The target, an actinomycete DNA-binding transcriptional regulator of the MarR family: MAPNVSTTENGMHAAVDQLSIDLIVASSKLVRASARLSETQVPPAVWRALAILDEYGEMRVGDFAVRDRCSQPTATAMFKRLEGHGLVERVTDPEDRRAVRIRLSEKGVRRLGELRDGVANALRDRMESLDGRERQSLRDGVAVVERLLSDVDE

The starting design, a 69-residue minibinder: HSERREWIEEQFREFKEAAEAAKKELNRLYEEAKDEGDEEAMEILEEAALALREFMEEVTEAYKDLFFP

Here is the predicted structure of the unmutated complex.
Amino acid sequence: MAPNVSTTENGMHAAVDQLSIDLIVASSKLVRASARLSETQVPPAVWRALAILDEYGEMRVGDFAVRDRCSQPTATAMFKRLEGHGLVERVTDPEDRRAVRIRLSEKGVRRLGELRDGVANALRDRMESLDGRERQSLRDGVAVVERLLSDVDE
Amino acid sequence: HSERREWIEEQFREFKEAAEAAKKELNRLYEEAKDEGDEEAMEILEEAALALREFMEEVTEAYKDLFFP
């Protein structure tokens, strides 16, 4: 068996692990607090579905299921619900006429924009209470998170 | 306080295990309905799957409020 790792290496693993946990916890709190502060009446699953379709564009229901991390029947039910509210629409795949793709409708795009604007408005005073160094630290942190996750789900 | 916290944590773990088992069974029944062409059963199972997911999310959020505010 190889010698034990150095105290510095063990300390670095523990510090990295704690940072990962802290980031996840802080992110979860931010999302939850943002929804509460914006007083949104949209269930989180609907928000998440709209955001997925906005980010990745039109897709088949099966591809949506993968991105929403749910089963095929759950994805189908979610799509039917969103379609019934006019938030998504069906399009025929030009390369495979048997395939049906889903995408945000014009109403869906508008609704997602309203939800995002609500969060921004709700957070404005808190964000403006930060000094320039603090805001720059957040901007840098966002960039790092984006870089960290750049190859996930590509 | 620690016994109650440990008990709640165990109940949540058991809930997650039971919910995952129910999710798998709903998917199995859905695939059977699909193979049989039973569209009415498929629709019922689709609604049940979404309802289960929503319930799991609600319970998970309640658990987070208790332990990770």

The site is mostly helical. The target's Pro73, Thr74, Thr76, Ala77 and Met78 offer an uncharged packing surface, accompanied by the basic Lys29, Arg32, Arg48, Lys80 and Arg81 and the acidic Asp68. The binder lays its second helix along this site, with Glu46, Ala49, Leu50 and Arg53 on the uncharged surface and Tyr30 reaching over from its first helix. Its Glu46, Glu54, Glu57, Glu61 and Asp65 pair with the target's positive charges.

All structures and binding outcomes here are in silico predictions, not measurements. Each round mutates the parent, the best design so far.

## Round 1: E46I/A49H/R53Q/E61D

E46I/A49H/R53Q/E61D likely makes the binder looser than the parent. The variant cannot be placed reliably, so we have only the old contacts to go on. Binder Glu46 and Arg53 give up the charges that pair with target Lys80 and Asp68, while a histidine replaces the small Ala49 against target Pro73 and Thr74. The acid facing target Arg32 also gets shorter. Any of these could contribute, and none is kept.

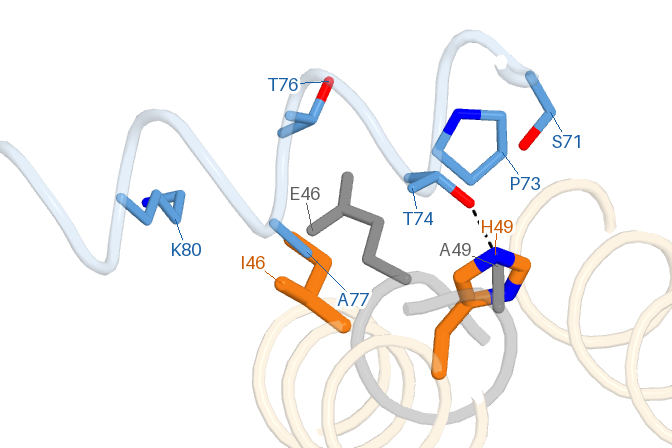
E46I and A49H near target Pro73, Thr74 and Lys80, with old side chains gray, new ones orange and target residues blue. In every panel, a dashed line is a polar contact in that particular model; the text goes by what most predictions agree on, which may be fewer bonds.

## Round 2: E36R/R53Y

The E36R/R53Y variant looks, in prediction, like a better binder than the parent. Binder Arg53 pairs with target Asp68, but at the price of sitting near the like charge of target Arg48. Tyrosine hydrogen-bonds to both, and packs against target Ala45 and Cys70 as well as Thr74. A neutral ring with a polar tip seems well suited to this spot of mixed charge. Binder position 36 has no stable contact either way, so the contacts point to the tyrosine, though it is not tested alone. Both mutations carry forward.

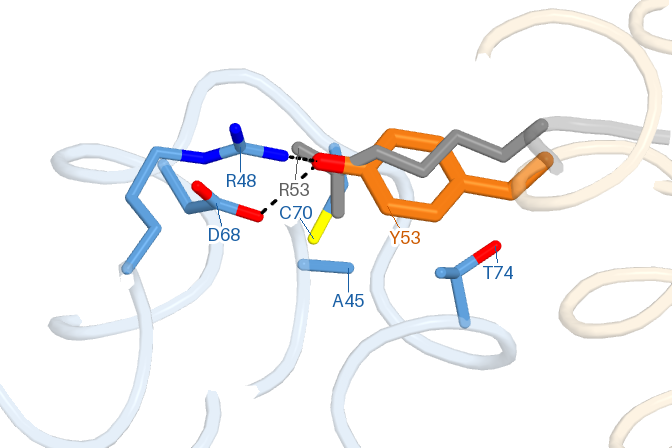
R53Y among target Ala45, Arg48, Asp68, Cys70 and Thr74.

## Round 3: E46W/A49N

The predicted affinity of E46W/A49N comes out far behind the parent's, and no dependable pose emerges. Tryptophan cannot replace the salt bridge from binder Glu46 to target Lys80, and asparagine puts a larger, polar group where Ala49 rests on target Pro73. Lost charge pairing and crowding are both plausible causes. The parent stays.

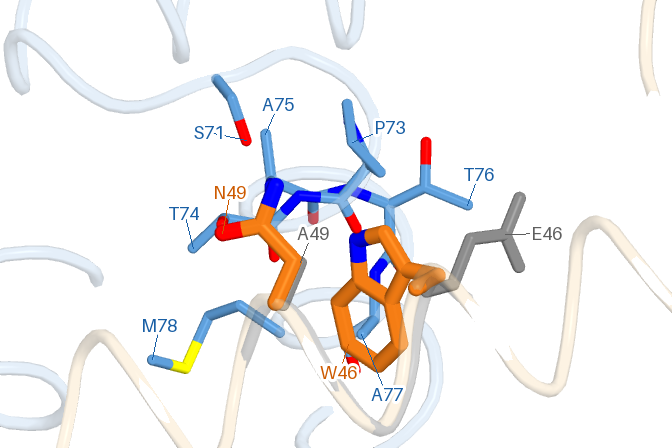
E46W and A49N laid onto the parent's pose, beside target Pro73, Thr74, Thr76 and Ala77.

## Round 4: Y30W/E57D

Y30W/E57D is predicted to make a tighter binder than the parent. On the binder's first helix, Tyr30 packs only on target Pro73, whereas the larger indole also covers Gln72. On the second helix, Asp57 keeps the salt bridge to target Arg48 but loses the glutamate's hydrogen bond to the backbone of target Ala45. The gain could come from broader packing, a shorter and less mobile acid, or both. This becomes the parent.

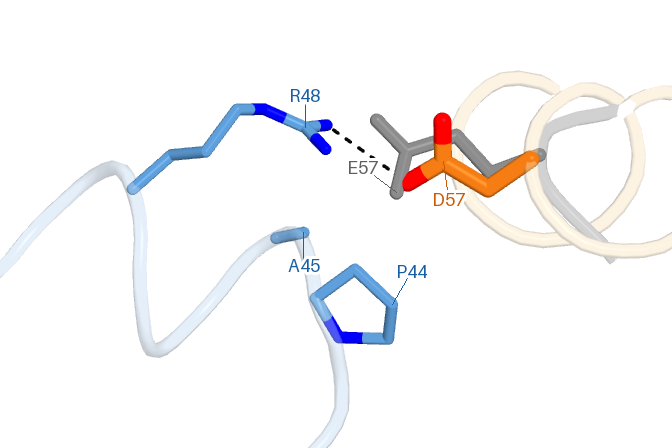
E57D with target Pro44, Ala45 and Arg48.

## Round 5: E54Q/P69Q

As modelled, E54Q/P69Q looks like a worse binder than the parent. Binder Glu54 forms a salt bridge with target Arg81; glutamine, similar in size but neutral, merely grazes target Ala45. At the binder's C-terminus, Gln69 loses the proline's faint contact with target Arg32. Binder Glu46 picks up packing on target Ala77, apparently too little to compensate. The lost bridge is the likelier cause, and both mutations are dropped.

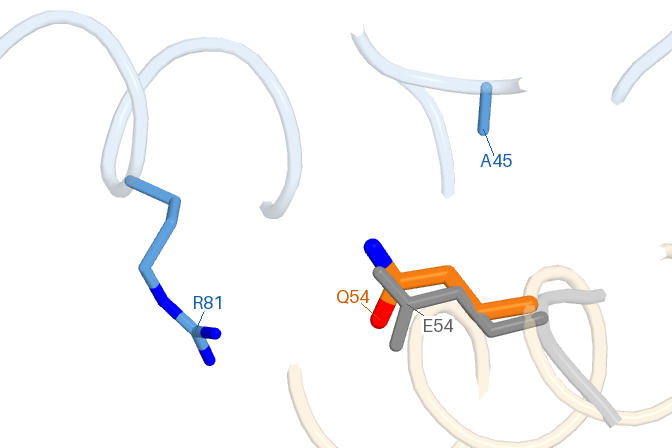
E54Q with target Ala45 and Arg81.

## Round 6: Y53S/F68Y

In computed affinity, Y53S/F68Y falls behind the parent. Serine is too short to reproduce the packing and hydrogen bonds of binder Tyr53 and only brushes target Thr74. The backbone hydrogen bond between binder Ala49 and that threonine goes too. In the binder's tail, Tyr68 keeps the backbone hydrogen bond to target Arg32, so losing the ring at 53 probably matters more. Neither mutation is kept.

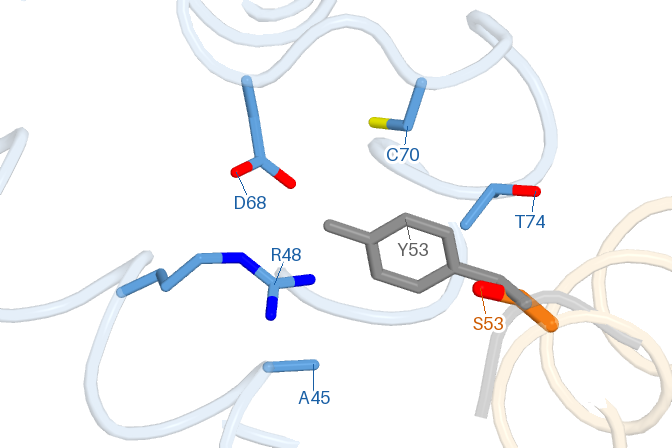
Y53S among target Ala45, Arg48, Asp68, Cys70 and Thr74.

## Round 7: A49I/L50Y

A49I/L50Y is expected to leave the binder much looser than the parent. In the parent, Ala49 lies against target Pro73 and Thr74, close enough for a backbone hydrogen bond, and Leu50 fits against target Ala77, Met78 and Arg81. The variant has no trustworthy pose. A branched side chain next to an aromatic ring may hold the helix off this surface, but their effects cannot be separated. The parent stands.

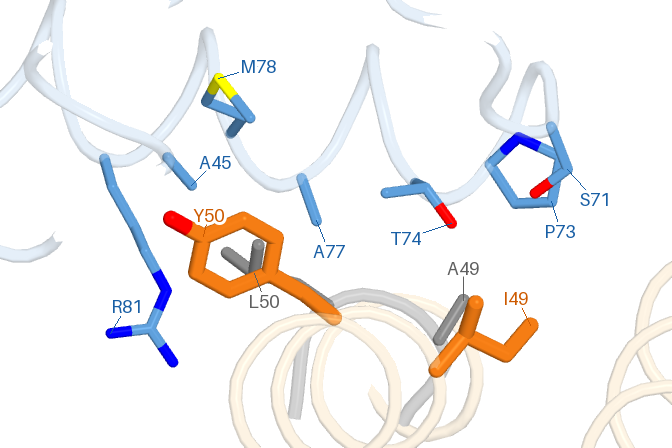
A49I and L50Y facing target Pro73, Thr74, Ala77, Met78 and Arg81.

## Round 8: E43T/A49F/Y53F/E61S

The E43T/A49F/Y53F/E61S variant looks like a far worse binder than the parent in prediction, and its placement is uncertain. Binder Phe49 again adds bulk against target Pro73 and Thr74, while Phe53 lacks the hydroxyl that bonds to target Arg48 and Asp68. The parent's Glu43 has no lasting contact and its Glu61 only skims target Arg32, which makes the two phenylalanines the main suspects. All four are discarded.

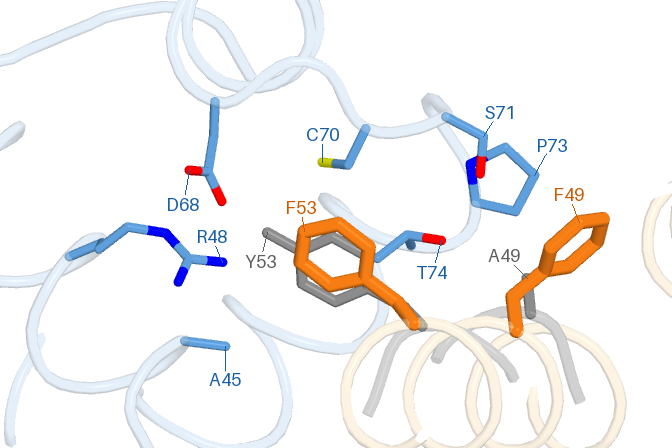
A49F and Y53F near target Arg48, Asp68, Pro73 and Thr74.

## Round 9: K23Q/N27A

Set against the parent, K23Q/N27A comes out ahead in predicted affinity. Both positions lie on the binder's first helix. Asn27 only grazes target Ser71 and Pro73, whereas alanine packs on the proline, a natural partner for a methyl group. Gln23 lightly touches target Ser71 and Thr74, where lysine makes no steady contact. Shedding a positive charge near a basic site may also help. The pair carries forward.

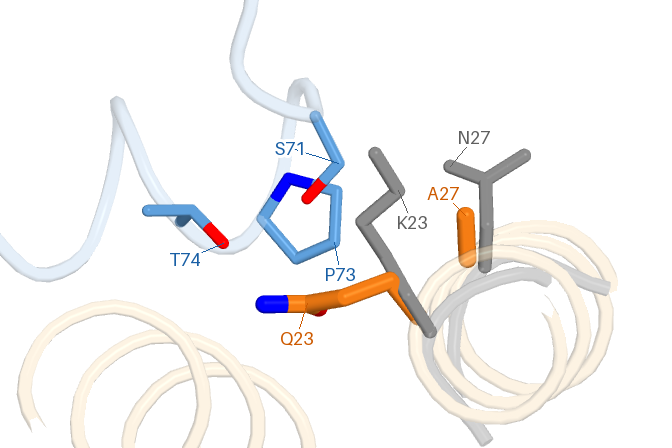
K23Q and N27A with target Ser71, Pro73 and Thr74.

## Round 10: D35E/A49S/E61I/K64L

D35E/A49S/E61I/K64L is predicted to tighten binding relative to the parent. Binder Ser49 preserves alanine's contacts with target Pro73 and Thr74. Ile61 gives up a salt bridge to target Arg32 and only brushes that residue and Pro44, but Leu64 packs on the arginine, replacing a like-charged lysine that hardly reaches it. Binder Tyr53 gains a hydrogen bond to the backbone of target Asp68, and position 35 stays off the interface. No single mutation can take the credit, and all four enter the parent.

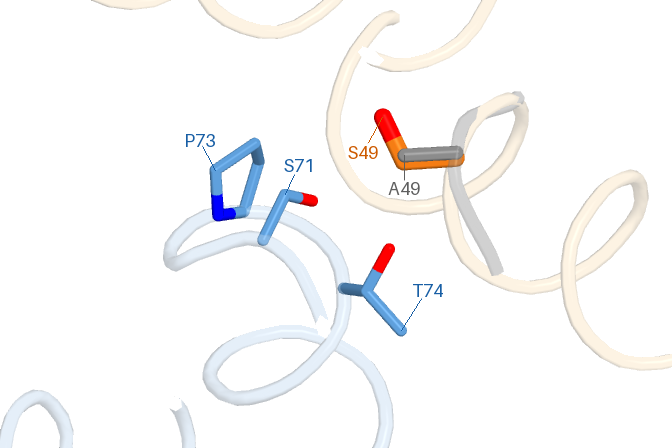
A49S beside target Ser71, Pro73 and Thr74.

## Round 11: E46D/E54H

The modelled E46D/E54H variant looks like a much worse binder than the parent and finds no convincing pose. Binder Glu46 lies across target Pro73, Thr76 and Ala77 to reach Lys80; aspartate keeps the charge but may be too short for that job. Histidine at binder position 54 removes the acid that pairs with target Arg81. Disturbing both bridges could explain so large a loss. The parent is unchanged.

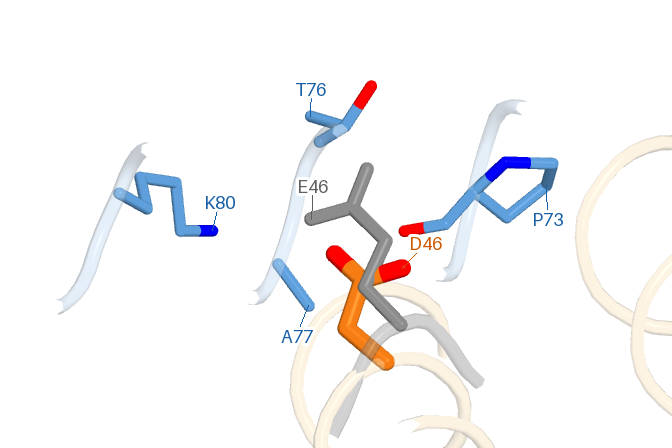
E46D with target Pro73, Thr76, Ala77 and Lys80.

## Round 12: S49A/E54M

The computed affinity of S49A/E54M trails the parent's. Binder Met54 packs on target Pro43 in place of the salt bridge to Arg81, which seems a poor trade. Binder Ala49 still rests on target Pro73 and Thr74, though here without the backbone hydrogen bond. Either loss could count, and the pair is set aside.

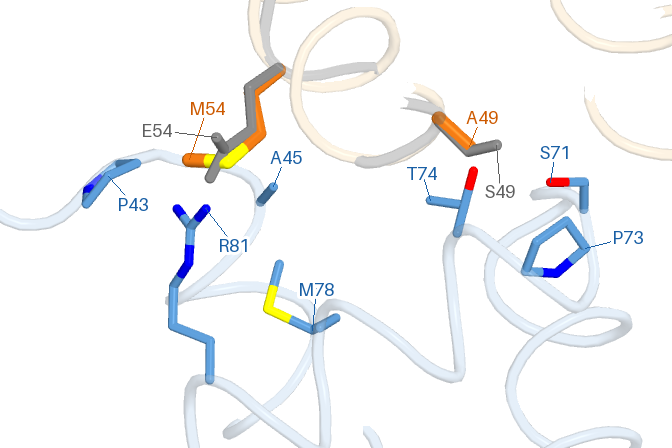
S49A and E54M with target Pro43, Pro73, Thr74 and Arg81.

## Round 13: E31N/E54M

E31N/E54M is expected to loosen binding relative to the parent. Binder position 31 has no stable contact before or after, while Met54 again exchanges target Arg81 for Pro43. With binder Ser49 intact this time, the case grows that position 54 needs its negative charge. Neither mutation is retained.

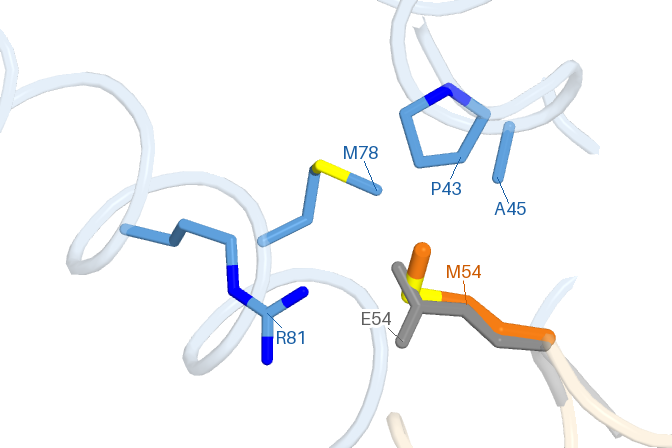
E54M among target Pro43, Ala45, Met78 and Arg81.

## Round 14: E54M/F68D

In prediction, E54M/F68D looks like a far worse binder than the parent. Binder Met54 behaves as before. In the tail, Phe68 packs on target Val25 and makes a backbone hydrogen bond to Arg32; the aspartate abandons both to pair with target Lys29. Binder Leu50 and Leu64 lose their packing on target Arg81 and Arg32 respectively, although binder Ile61 and Asp65 now lean on Arg32. The drop exceeds those of the other E54M variants, suggesting an added cost from the tail. The parent stays.

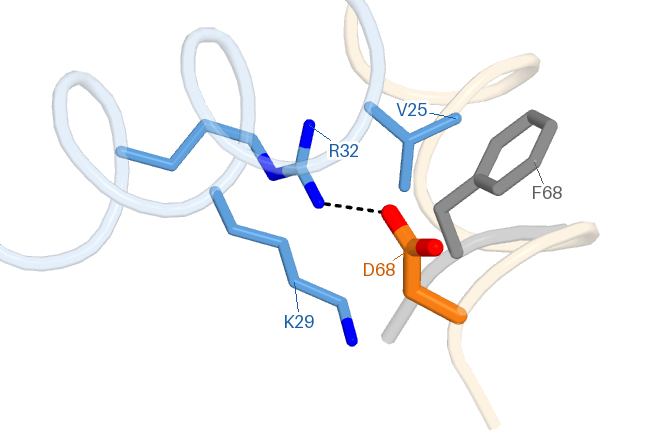
F68D with target Val25, Lys29 and Arg32.

## Round 15: E9R/S49A

E9R/S49A comes out about even with the parent in predicted affinity. Binder position 9 makes no steady contact, and Ala49 keeps both the packing on target Pro73 and Thr74 and the backbone hydrogen bond. Small size therefore seems to matter more here than the serine hydroxyl. With no clear gain, the parent is retained.

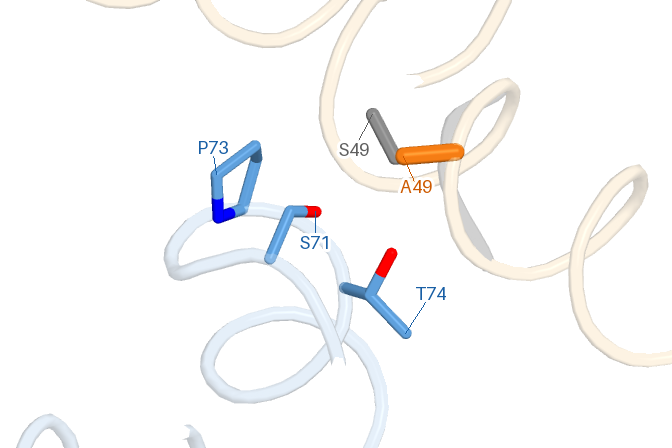
S49A beside target Ser71, Pro73 and Thr74.

## Round 16: S49A/F68D

S49A/F68D is predicted to give a looser binder than the parent. Binder Ala49 again keeps the serine's contacts, while the new aspartate turns to target Lys29 instead of Val25 and Arg32. Nearby, binder Leu64 loses its packing on target Arg32, and Asp65 its salt bridge to target Arg36. That rearrangement around the tail is the likelier cause. Both mutations are dropped.

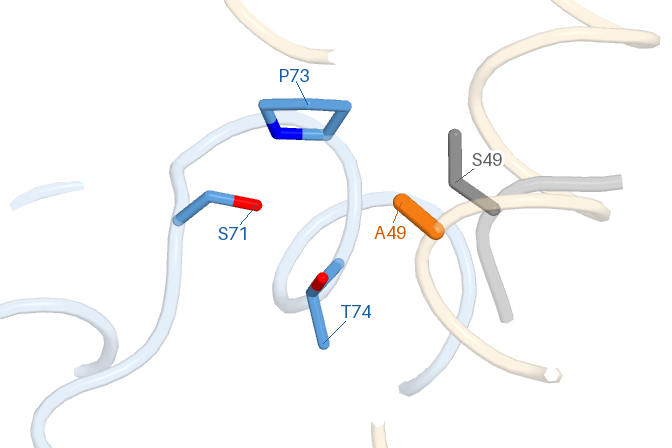
S49A against target Ser71, Pro73 and Thr74.

## Round 17: R4E/F68D

As computed, R4E/F68D looks like neither a better nor a worse binder than the parent. The binder's aspartate loses the packing on target Val25, but this time holds the backbone hydrogen bond to Arg32, so F68D may be costly mainly when the tail shifts. Binder position 4 has no steady contact, and the contacts do not explain why the tail behaves differently here. The parent remains.

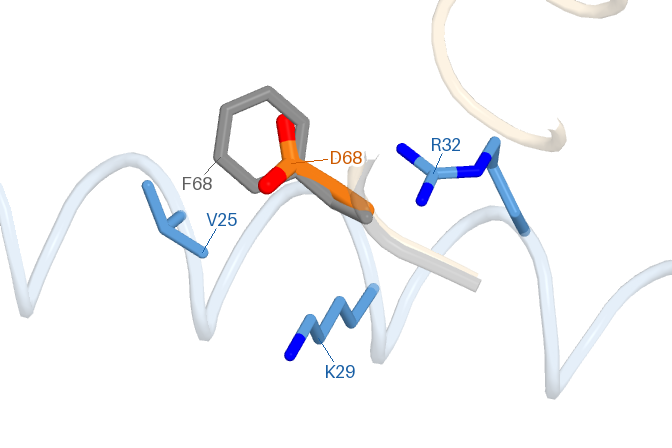
F68D near target Val25, Lys29 and Arg32.

## The final design

The best design is the one from round 10: HSERREWIEEQFREFKEAAEAAQKELARLWEEAKERGDEEAMEILEEASLALYEFMDEVTIAYLDLFFP

It carries K23Q/N27A/Y30W/D35E/E36R/A49S/R53Y/E57D/E61I/K64L and is predicted to bind far better than the start, with a confidently modelled interface.

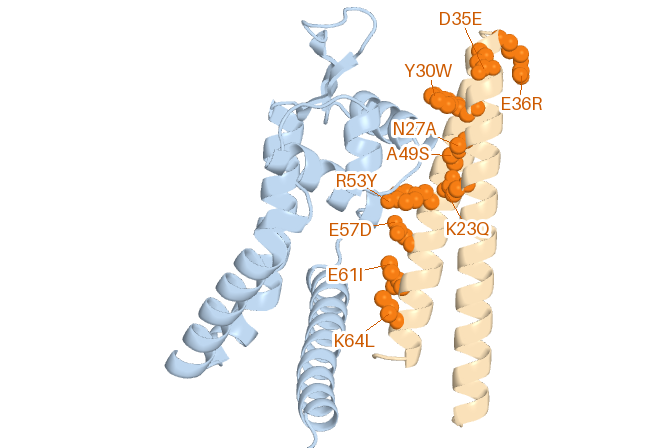
The final complex, with the target pale blue, the binder pale orange and side chains that differ from the start as orange spheres.

## What this target wants

The predictions favor a close fit around target Pro73 and Thr74. The binder needs a small residue at 49, serine or alanine, beside Leu50 on target Ala77, Met78 and Arg81, with Ala27 and Trp30 covering the proline from the first helix. At binder position 53 they favor tyrosine, whose ring packs while its hydroxyl can serve both target Arg48 and Asp68.

Around that center, they favor acids matched to the target's bases: binder Glu46 to Lys80, Glu54 to Arg81, Asp57 to Arg48, and Asp65 to Arg32 and Arg36. The acid at binder position 61 appears dispensable, at least when Leu64 packs on target Arg32. Phenylalanine is the safer choice at binder position 68, though the evidence against aspartate is mixed.

The changes to avoid in the binder are added bulk at 49 and 50, loss of the ring or hydroxyl at 53, and replacement of Glu46 or Glu54. Each appears only alongside other mutations, so its individual cost is an inference, but every variant carrying one is predicted to bind worse than its parent.